# A minibinder against a barstar family protein

A tryptophan, set in a helix close to a pair of aspartates, is the landmark of this site on a barstar family protein from Rhizobium smilacinae. The binder is an 87-residue miniprotein that meets the site with two helices. All structures and outcomes here are computed predictions, and none has been checked by experiment.

Target sequence: MLLQDLVNSSGSPFIVQCESGGVSLQKRLQLLGVTAYIVDIGLSRTKYDLFETFRAAMRMPYREIANWDALDEALADLSWLRPNAINIVLAGAAAFSRRDQLSFRALLTLLNVAGEEWARPVTDGEWWDRNAIPFHVYIEREATECLPFAIPALLD

Starting binder: GEEEEEEEEEERRERDEEEDEKFEKMVIVLFGIVMALGGTINALEKISVDMSKEDKEFLKKHLSDLKNVKEYFAKFLKDLLKKYLGQ

The predicted pose of the binder on its target:
């Protein structure tokens, strides 16, 4: 799957593995005309550190993200970013997974469900209606080696 | 006494670990199902490009069903995660 084809897709997959990440991948995404948020969880020790990392990196307008439900709601909102496409580079994930494997798998689950929600147009006939929005999370290959399920690979 | 409290605490810890393992297995299976359905839908959409109009219409109906099932399991998994991990 080529990056240029993925960034315009509003369907699955929402989570992909790649060989290069961080600033290098962010620059590649920028050259394709999309903004990417680097969420570096490599220094996060607990789920609470992880929540704060997301809050800060994506400039979430809350005093804190206190639990998984709050993170889920924030990922489904993102109105402060006015997104046409959502791209998250999840850095340091291998290190975090080794420290808290359950929270890492919970995070991937929330991110995948967020992708499913953004892939659905909202057609209520109200001011909050929106088209489907491409949603993609990029994880270093090393972080996926401990997972008991396959993550699609990004071809370059 | 103190010894009884330690035994009760250890039994509770062992029970919590068993519940965590059961939960982890469910997450693994359900997440795997959602990912597999996504891959299947993508593969079918890819080959549909070369199909006849009649075959494309038939496949679109069943792809819609697959997408609904995928969305159901994804939501089910999210609700399960929220209940188990606490909010």
């Amino acid at each position: 799957m080529l990056l240029q084809d993925l960034v315009n897709s509003s369907g699955s997959p929402f989570i992909v593995q790649c060989e290069s990440g961080g600033v290098s991948l962010q620059k590649r995404l920028q050259l394709l005309g999309v903004t990417a948020y680097i969420v570096d969880i490599g220094l996060s020790r607990t789920k609470y550190d992880l929540f704060e990392t997301f809050r800060a990196a994506m400039r979430m307008p809350y005093r804190e993200i206190a639990n998984w439900d709050a993170l889920d709601e924030a990922l489904a909102d993102l109105s402060w970013l006015r997104p046409n496409a959502i791209n998250i580079v999840l850095a340091g994930a291998a290190a975090f997974s080794r420290r808290d494997q359950l929270s890492f798998r919970a995070l991937l689950t929330l991110l995948n469900v967020a992708g499913e929600e953004w892939a659905r147009p909202v057609t209520d006939g109200e001011w909050w209606d929106r088209n489907a929005i491409p949603f993609h999370v990029y994880i270093e290959r090393e972080a996926t080696e401990c997972l008991p399920f396959a993550i699609p690979a990004l071809l370059d | 006494g103190e010894e009884e409290e330690e035994e009760e605490e250890e039994e509770r810890r062992e029970r919590d670990e068993e519940e965590d393992e059961k939960f982890e297995k469910m997450v693994i299976v359900l997440f795997g199902i959602v990912m597999a359905l996504g891959g299947t839908i993508n593969a079918l959409e890819k080959i549909s490009v070369d199909m006849s109009k009649e075959d494309k219409e038939f496949l679109k109906k069943h792809l819609s069903d697959l997408k609904n099932v995928k969305e159901y399991f994804a939501k089910f998994l999210k609700d399960l995660l929220k209940k188990y991990l606490g909010q």

On the binder's first helix, Phe31 lies against target Leu108, Thr109, Asn112 and Phe149. On the second, Leu81 meets target Ala106 and Thr109, Leu85 reaches the tryptophan, Trp68, and lysines pair with target Asp69, Asp72, Glu116 and Glu117. Each variant is built from and compared with the baseline, the best design so far.

## The edges at target Arg105 and Trp68

E24N is predicted to be tolerated. Binder Glu24 forms a salt bridge with target Arg105, and asparagine offers a hydrogen bond in its place, so the charge seems dispensable. The starting design remains the baseline.

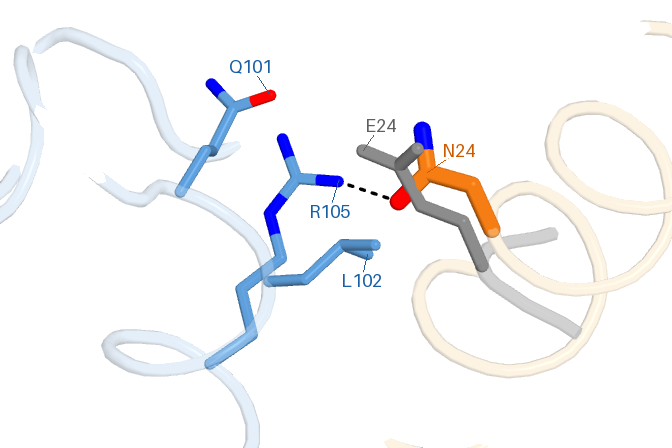
E24N beside target Gln101, Leu102 and Arg105, with the old side chain gray, the new one orange and target residues blue. These views use one predicted model apiece and draw its polar contacts as dashes; some don't hold up in repeat predictions, and the text doesn't count them.

E24L/L77G/L85F/Q87M leaves predicted affinity about level and is not kept. Binder Leu24 trades the salt bridge for packing against target Leu102 and Arg105, while Gly77 gives up target Thr109. Binder Phe85 touches target Trp68 and Ala106, and Met87 rests on Trp68 and Asp69 without glutamine's hydrogen bond to the Asp69 backbone. Gains and losses may cancel.

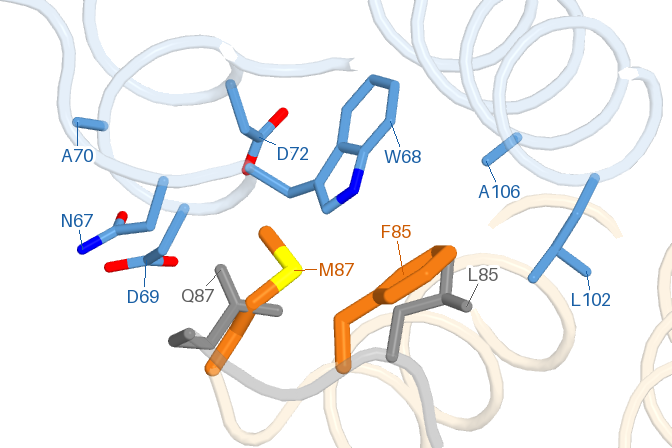
L85F and Q87M near target Asn67, Trp68, Asp69, Leu102 and Ala106.

## The center, around target Thr109

With F31L, predicted affinity increases greatly, and this variant becomes the baseline. Leucine touches the same target residues as phenylalanine: Leu108, Thr109, Asn112 and Phe149. Nearby, binder Ile28 and Met35 gain contact with Phe149, although Met35 leaves target Pro152 and binder Glu71 loses its salt bridge to Arg120. The smaller side chain may let the first helix settle more closely against the target.

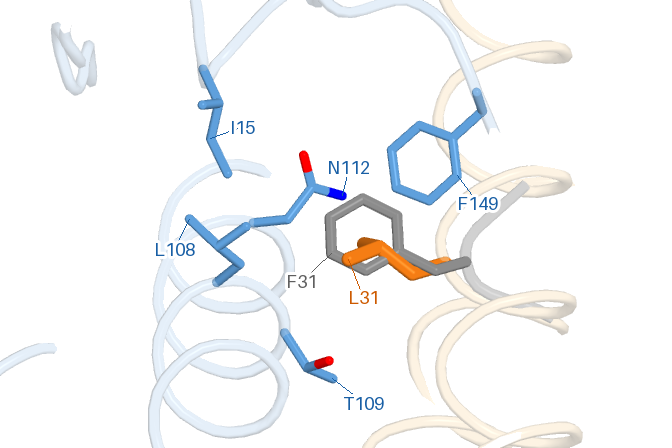
F31L among target Ile15, Leu108, Thr109, Asn112 and Phe149.

L81F is predicted to be advantageous and is carried forward. In the baseline, binder Leu81 lies against target Ala106, Thr109 and Leu110. Phenylalanine keeps these partners and also reaches Trp68, which binder Leu85 largely releases. The larger ring plausibly suits this nonpolar patch because it spans the gap between the tryptophan and the central target helix.

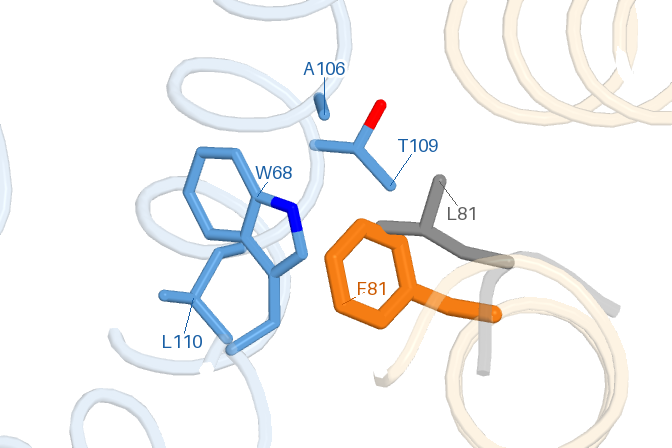
L81F with target Trp68, Ala106, Thr109 and Leu110.

L31V/G32T/E71K/L77Q is predicted to be severely damaging and is discarded. The model finds no reliable placement for the binder, so there are no new contacts to read. Valine may be too short for the pocket that binder Leu31 fills, and glutamine puts a polar group where Leu77 meets target Thr109 and Val113, but no single replacement can be blamed.

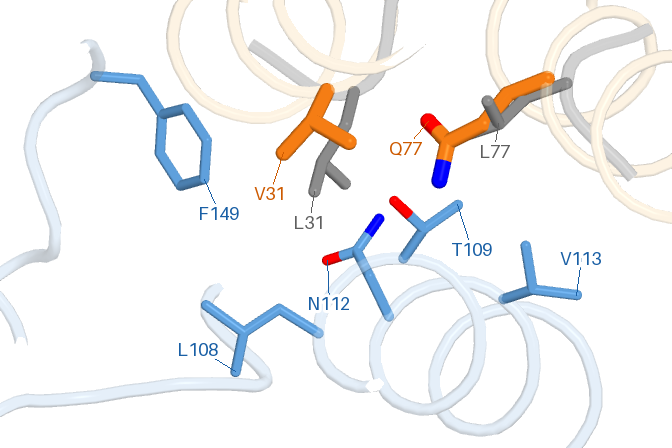
L31V and L77Q with target Leu108, Thr109, Asn112, Val113 and Phe149.

## Target Phe149 and binder positions away from the site

Predicted affinity increases with M35I/F58E/L77M/L85A, and all four replacements enter the baseline. Binder Ile35 keeps target Phe149 but not Ile151, and Met77 keeps target Thr109 but not Val113. Binder Ala85 sits against target Trp68, which the leucine only grazes, while position 58 has no lasting contact in either form. A small residue at 85 may fit better beside Phe81, but the contacts do not clearly explain the gain, which belongs to the set as a whole.

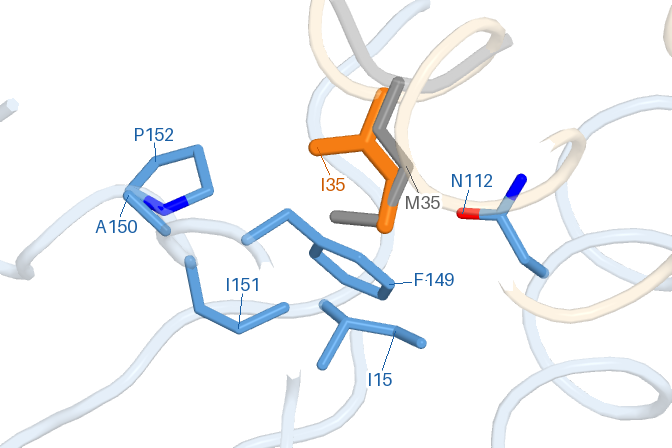
M35I near target Phe149, Ala150, Ile151 and Pro152.

K46Q is predicted to be harmless. Neither lysine nor glutamine at this first-helix position stays in touch with the target, which fits the lack of effect. The baseline keeps Lys46.

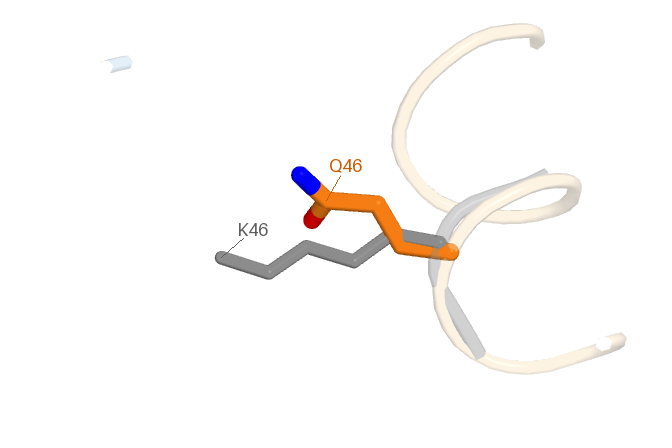
K46Q, with no target residue near enough to be drawn.

For L31V/I35M/E71P/K82R, predicted affinity decreases sharply, and the baseline stands. No dependable complex emerges. The variant alters binder Leu31 in its pocket and Lys82, the partner of target Asp69 and Asp72, and it puts a helix-breaking proline into the second helix. Both variants with Val31 fare badly, which casts suspicion on valine without isolating it.

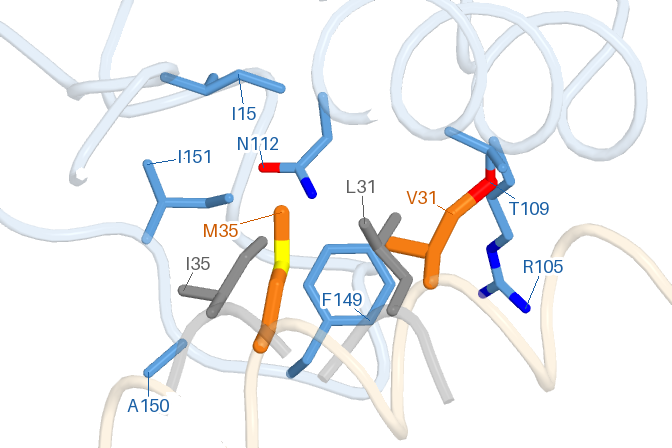
L31V and I35M near target Thr109, Asn112, Phe149 and Ile151.

I28M makes little difference to predicted affinity and is not adopted. Binder Ile28 touches target Arg105, Pro148 and Phe149, and methionine retains Arg105 and Pro148. Contact with Phe149 from this position appears to be optional.

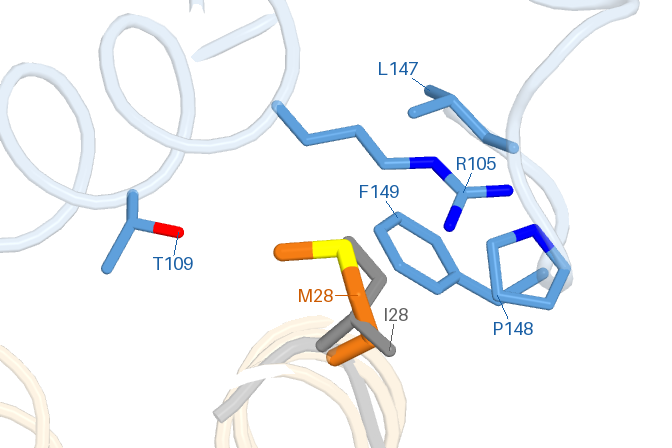
I28M beside target Arg105, Leu147, Pro148 and Phe149.

D65A is predicted to be tolerated. Alanine generally suits a helix better than aspartate, but neither residue engages the target from this part of the binder's second helix. Asp65 stays.

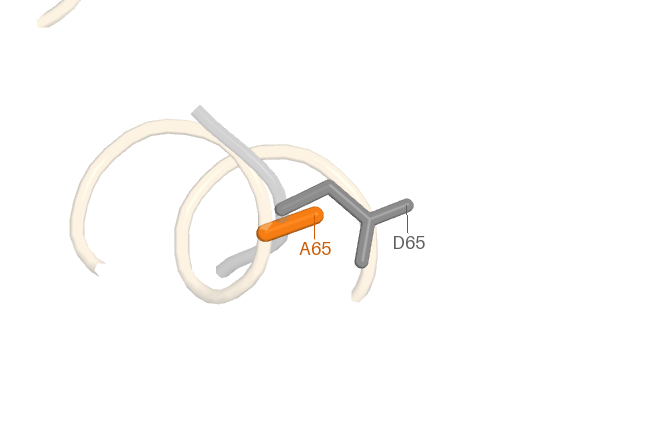
D65A, with no target residue within drawing range.

## The polar flank, around target Glu116 and Glu117

V34Y is predicted to be very harmful and is dropped. Binder Val34 only brushes target Asn112 and Glu116, whereas tyrosine presses against both and hydrogen bonds to Glu116. Elsewhere, binder Phe81 loses target Thr109 and Ala85 loses Trp68. The bulky ring may win its local contacts by shifting the second helix out of position.

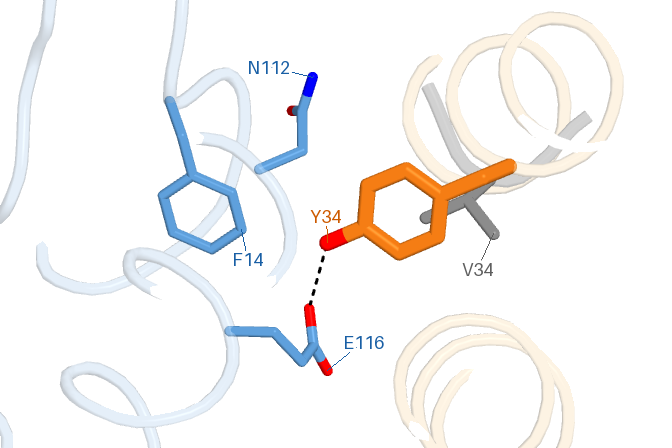
V34Y with target Phe14, Asn112 and Glu116.

Predicted affinity holds steady with K78H. Binder Lys78 forms salt bridges with target Asp72 and Glu117 and lies against Val113. Histidine hydrogen bonds to the same acids and still touches Val113, apparently an adequate substitute. The baseline retains lysine.

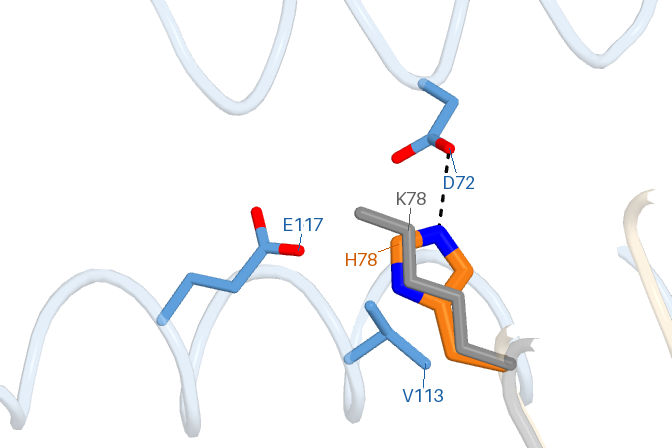
K78H with target Asp72, Val113 and Glu117.

E24S/L31K/K78A/G86E brings a large decrease in predicted affinity and is set aside. The binder cannot be placed with confidence, so any explanation rests on the baseline's contacts. Binder Glu24 and Lys78 can no longer make their salt bridges, Glu86 adds an acid near target Asp69, and Lys31 brings a charge to the pocket by target Leu108 and Phe149. Burying that charge is a likely cost, though it is not tested alone.

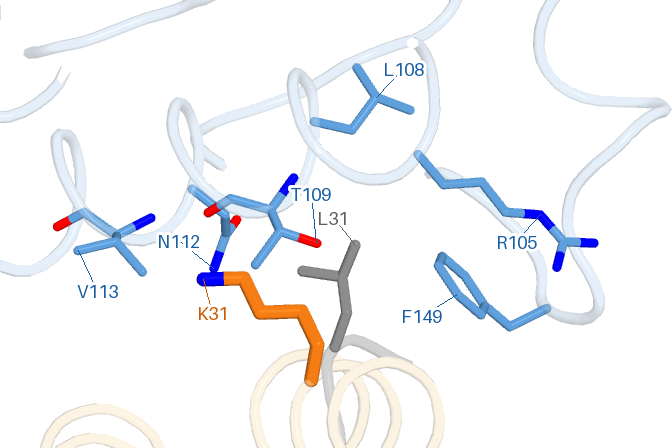
L31K, laid onto the baseline's pose, among target Leu108, Thr109, Asn112 and Phe149.

K78A alone is predicted to be harmless, and the baseline is unchanged. Alanine keeps contact with target Val113 but gives up the salt bridges to Asp72 and Glu117. Those ion pairs therefore seem to add little, perhaps because water competes for them. The preceding variant's decrease probably depends on its other replacements.

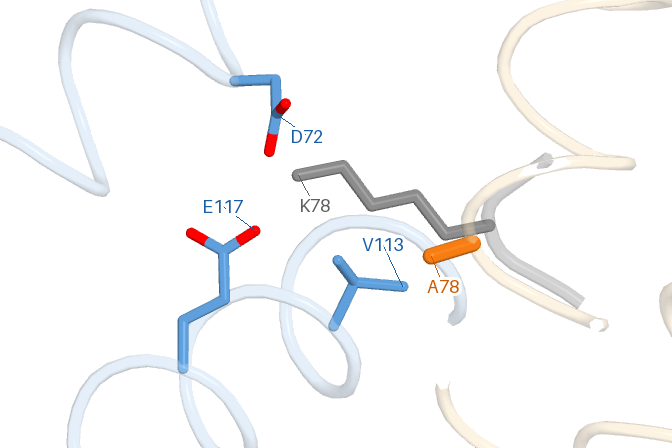
K78A with target Asp72, Val113 and Glu117.

## Around target Ser12 and Asn112

N42L/E71G/Y84F/A85I is predicted to be damaging and is not kept. Binder Asn42 hydrogen bonds to the backbone of target Ser12, while leucine merely skims Met1 and Pro13. Binder Phe84 gains target Leu102 and Ile85 stays on Trp68, but Phe81 loses the tryptophan and Lys78 its salt bridge to Asp72. The missing hydrogen bond, crowding at Trp68 or a helix loosened by Gly71 could each contribute.

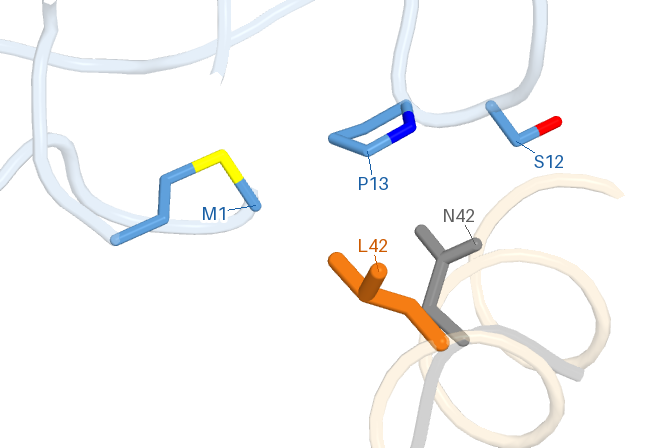
N42L near target Met1, Ser12 and Pro13.

With V34Q, predicted affinity decreases steeply, so Val34 stays. Glutamine replaces valine's light touch with a hydrogen bond to target Glu116, and binder Lys70 gains one to Ser12, but Met77 comes off target Thr109. As with tyrosine, a longer polar side chain at 34 goes with lost packing on the second helix, suggesting that this position affects how the whole binder sits.

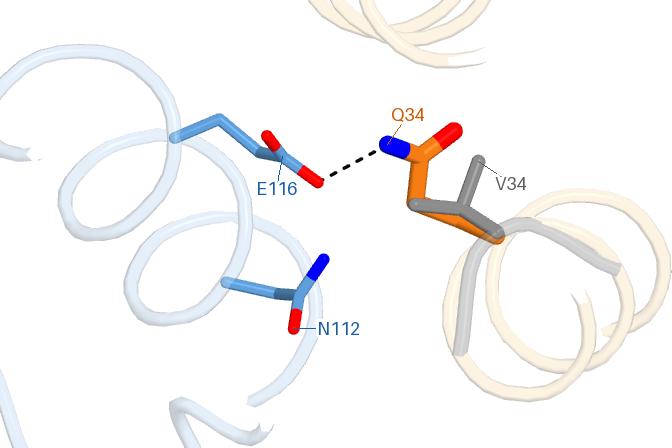
V34Q beside target Asn112 and Glu116.

## The whole interface

The best design carries F31L/M35I/F58E/L77M/L81F/L85A. Its predicted affinity is far higher than that of the starting binder, and its interface is modelled with confidence.

Final binder: GEEEEEEEEEERRERDEEEDEKFEKMVIVLLGIVIALGGTINALEKISVDMSKEDKEELKKHLSDLKNVKEYFAKFMKDLFKKYAGQ

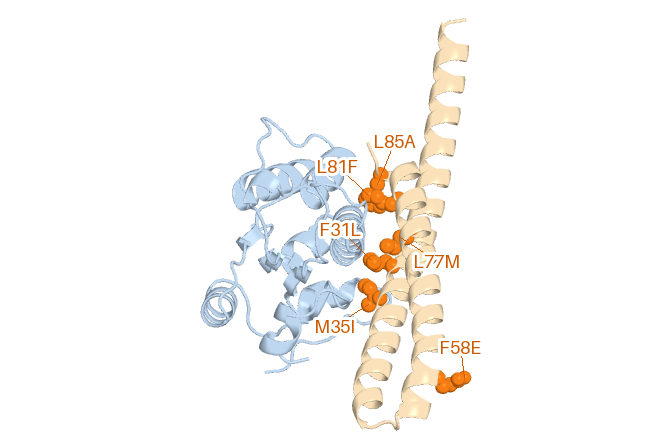
The final complex, with the target pale blue, the binder pale orange and side chains that differ from the start as orange spheres.

The predictions favor a binder anchored by well-fitted nonpolar side chains at positions 31 and 81. Leucine suits position 31, against target Leu108, Thr109, Asn112 and Phe149, and phenylalanine suits position 81, reaching from target Ala106, Thr109 and Leu110 to Trp68. Binder Ile35, Met77 and Ala85 pack around these anchors, though they are supported only as a group, together with Glu58. The salt bridges from binder positions 24 and 78 can each be given up at little predicted cost.

The predictions also favor keeping the compact valine at binder position 34 and avoiding tyrosine or glutamine there, despite their hydrogen bonds to target Glu116. On the weaker evidence of combined replacements, they favor keeping Asn42 for the target's Ser12 backbone, and avoiding valine or lysine at 31 and proline or glycine at 71.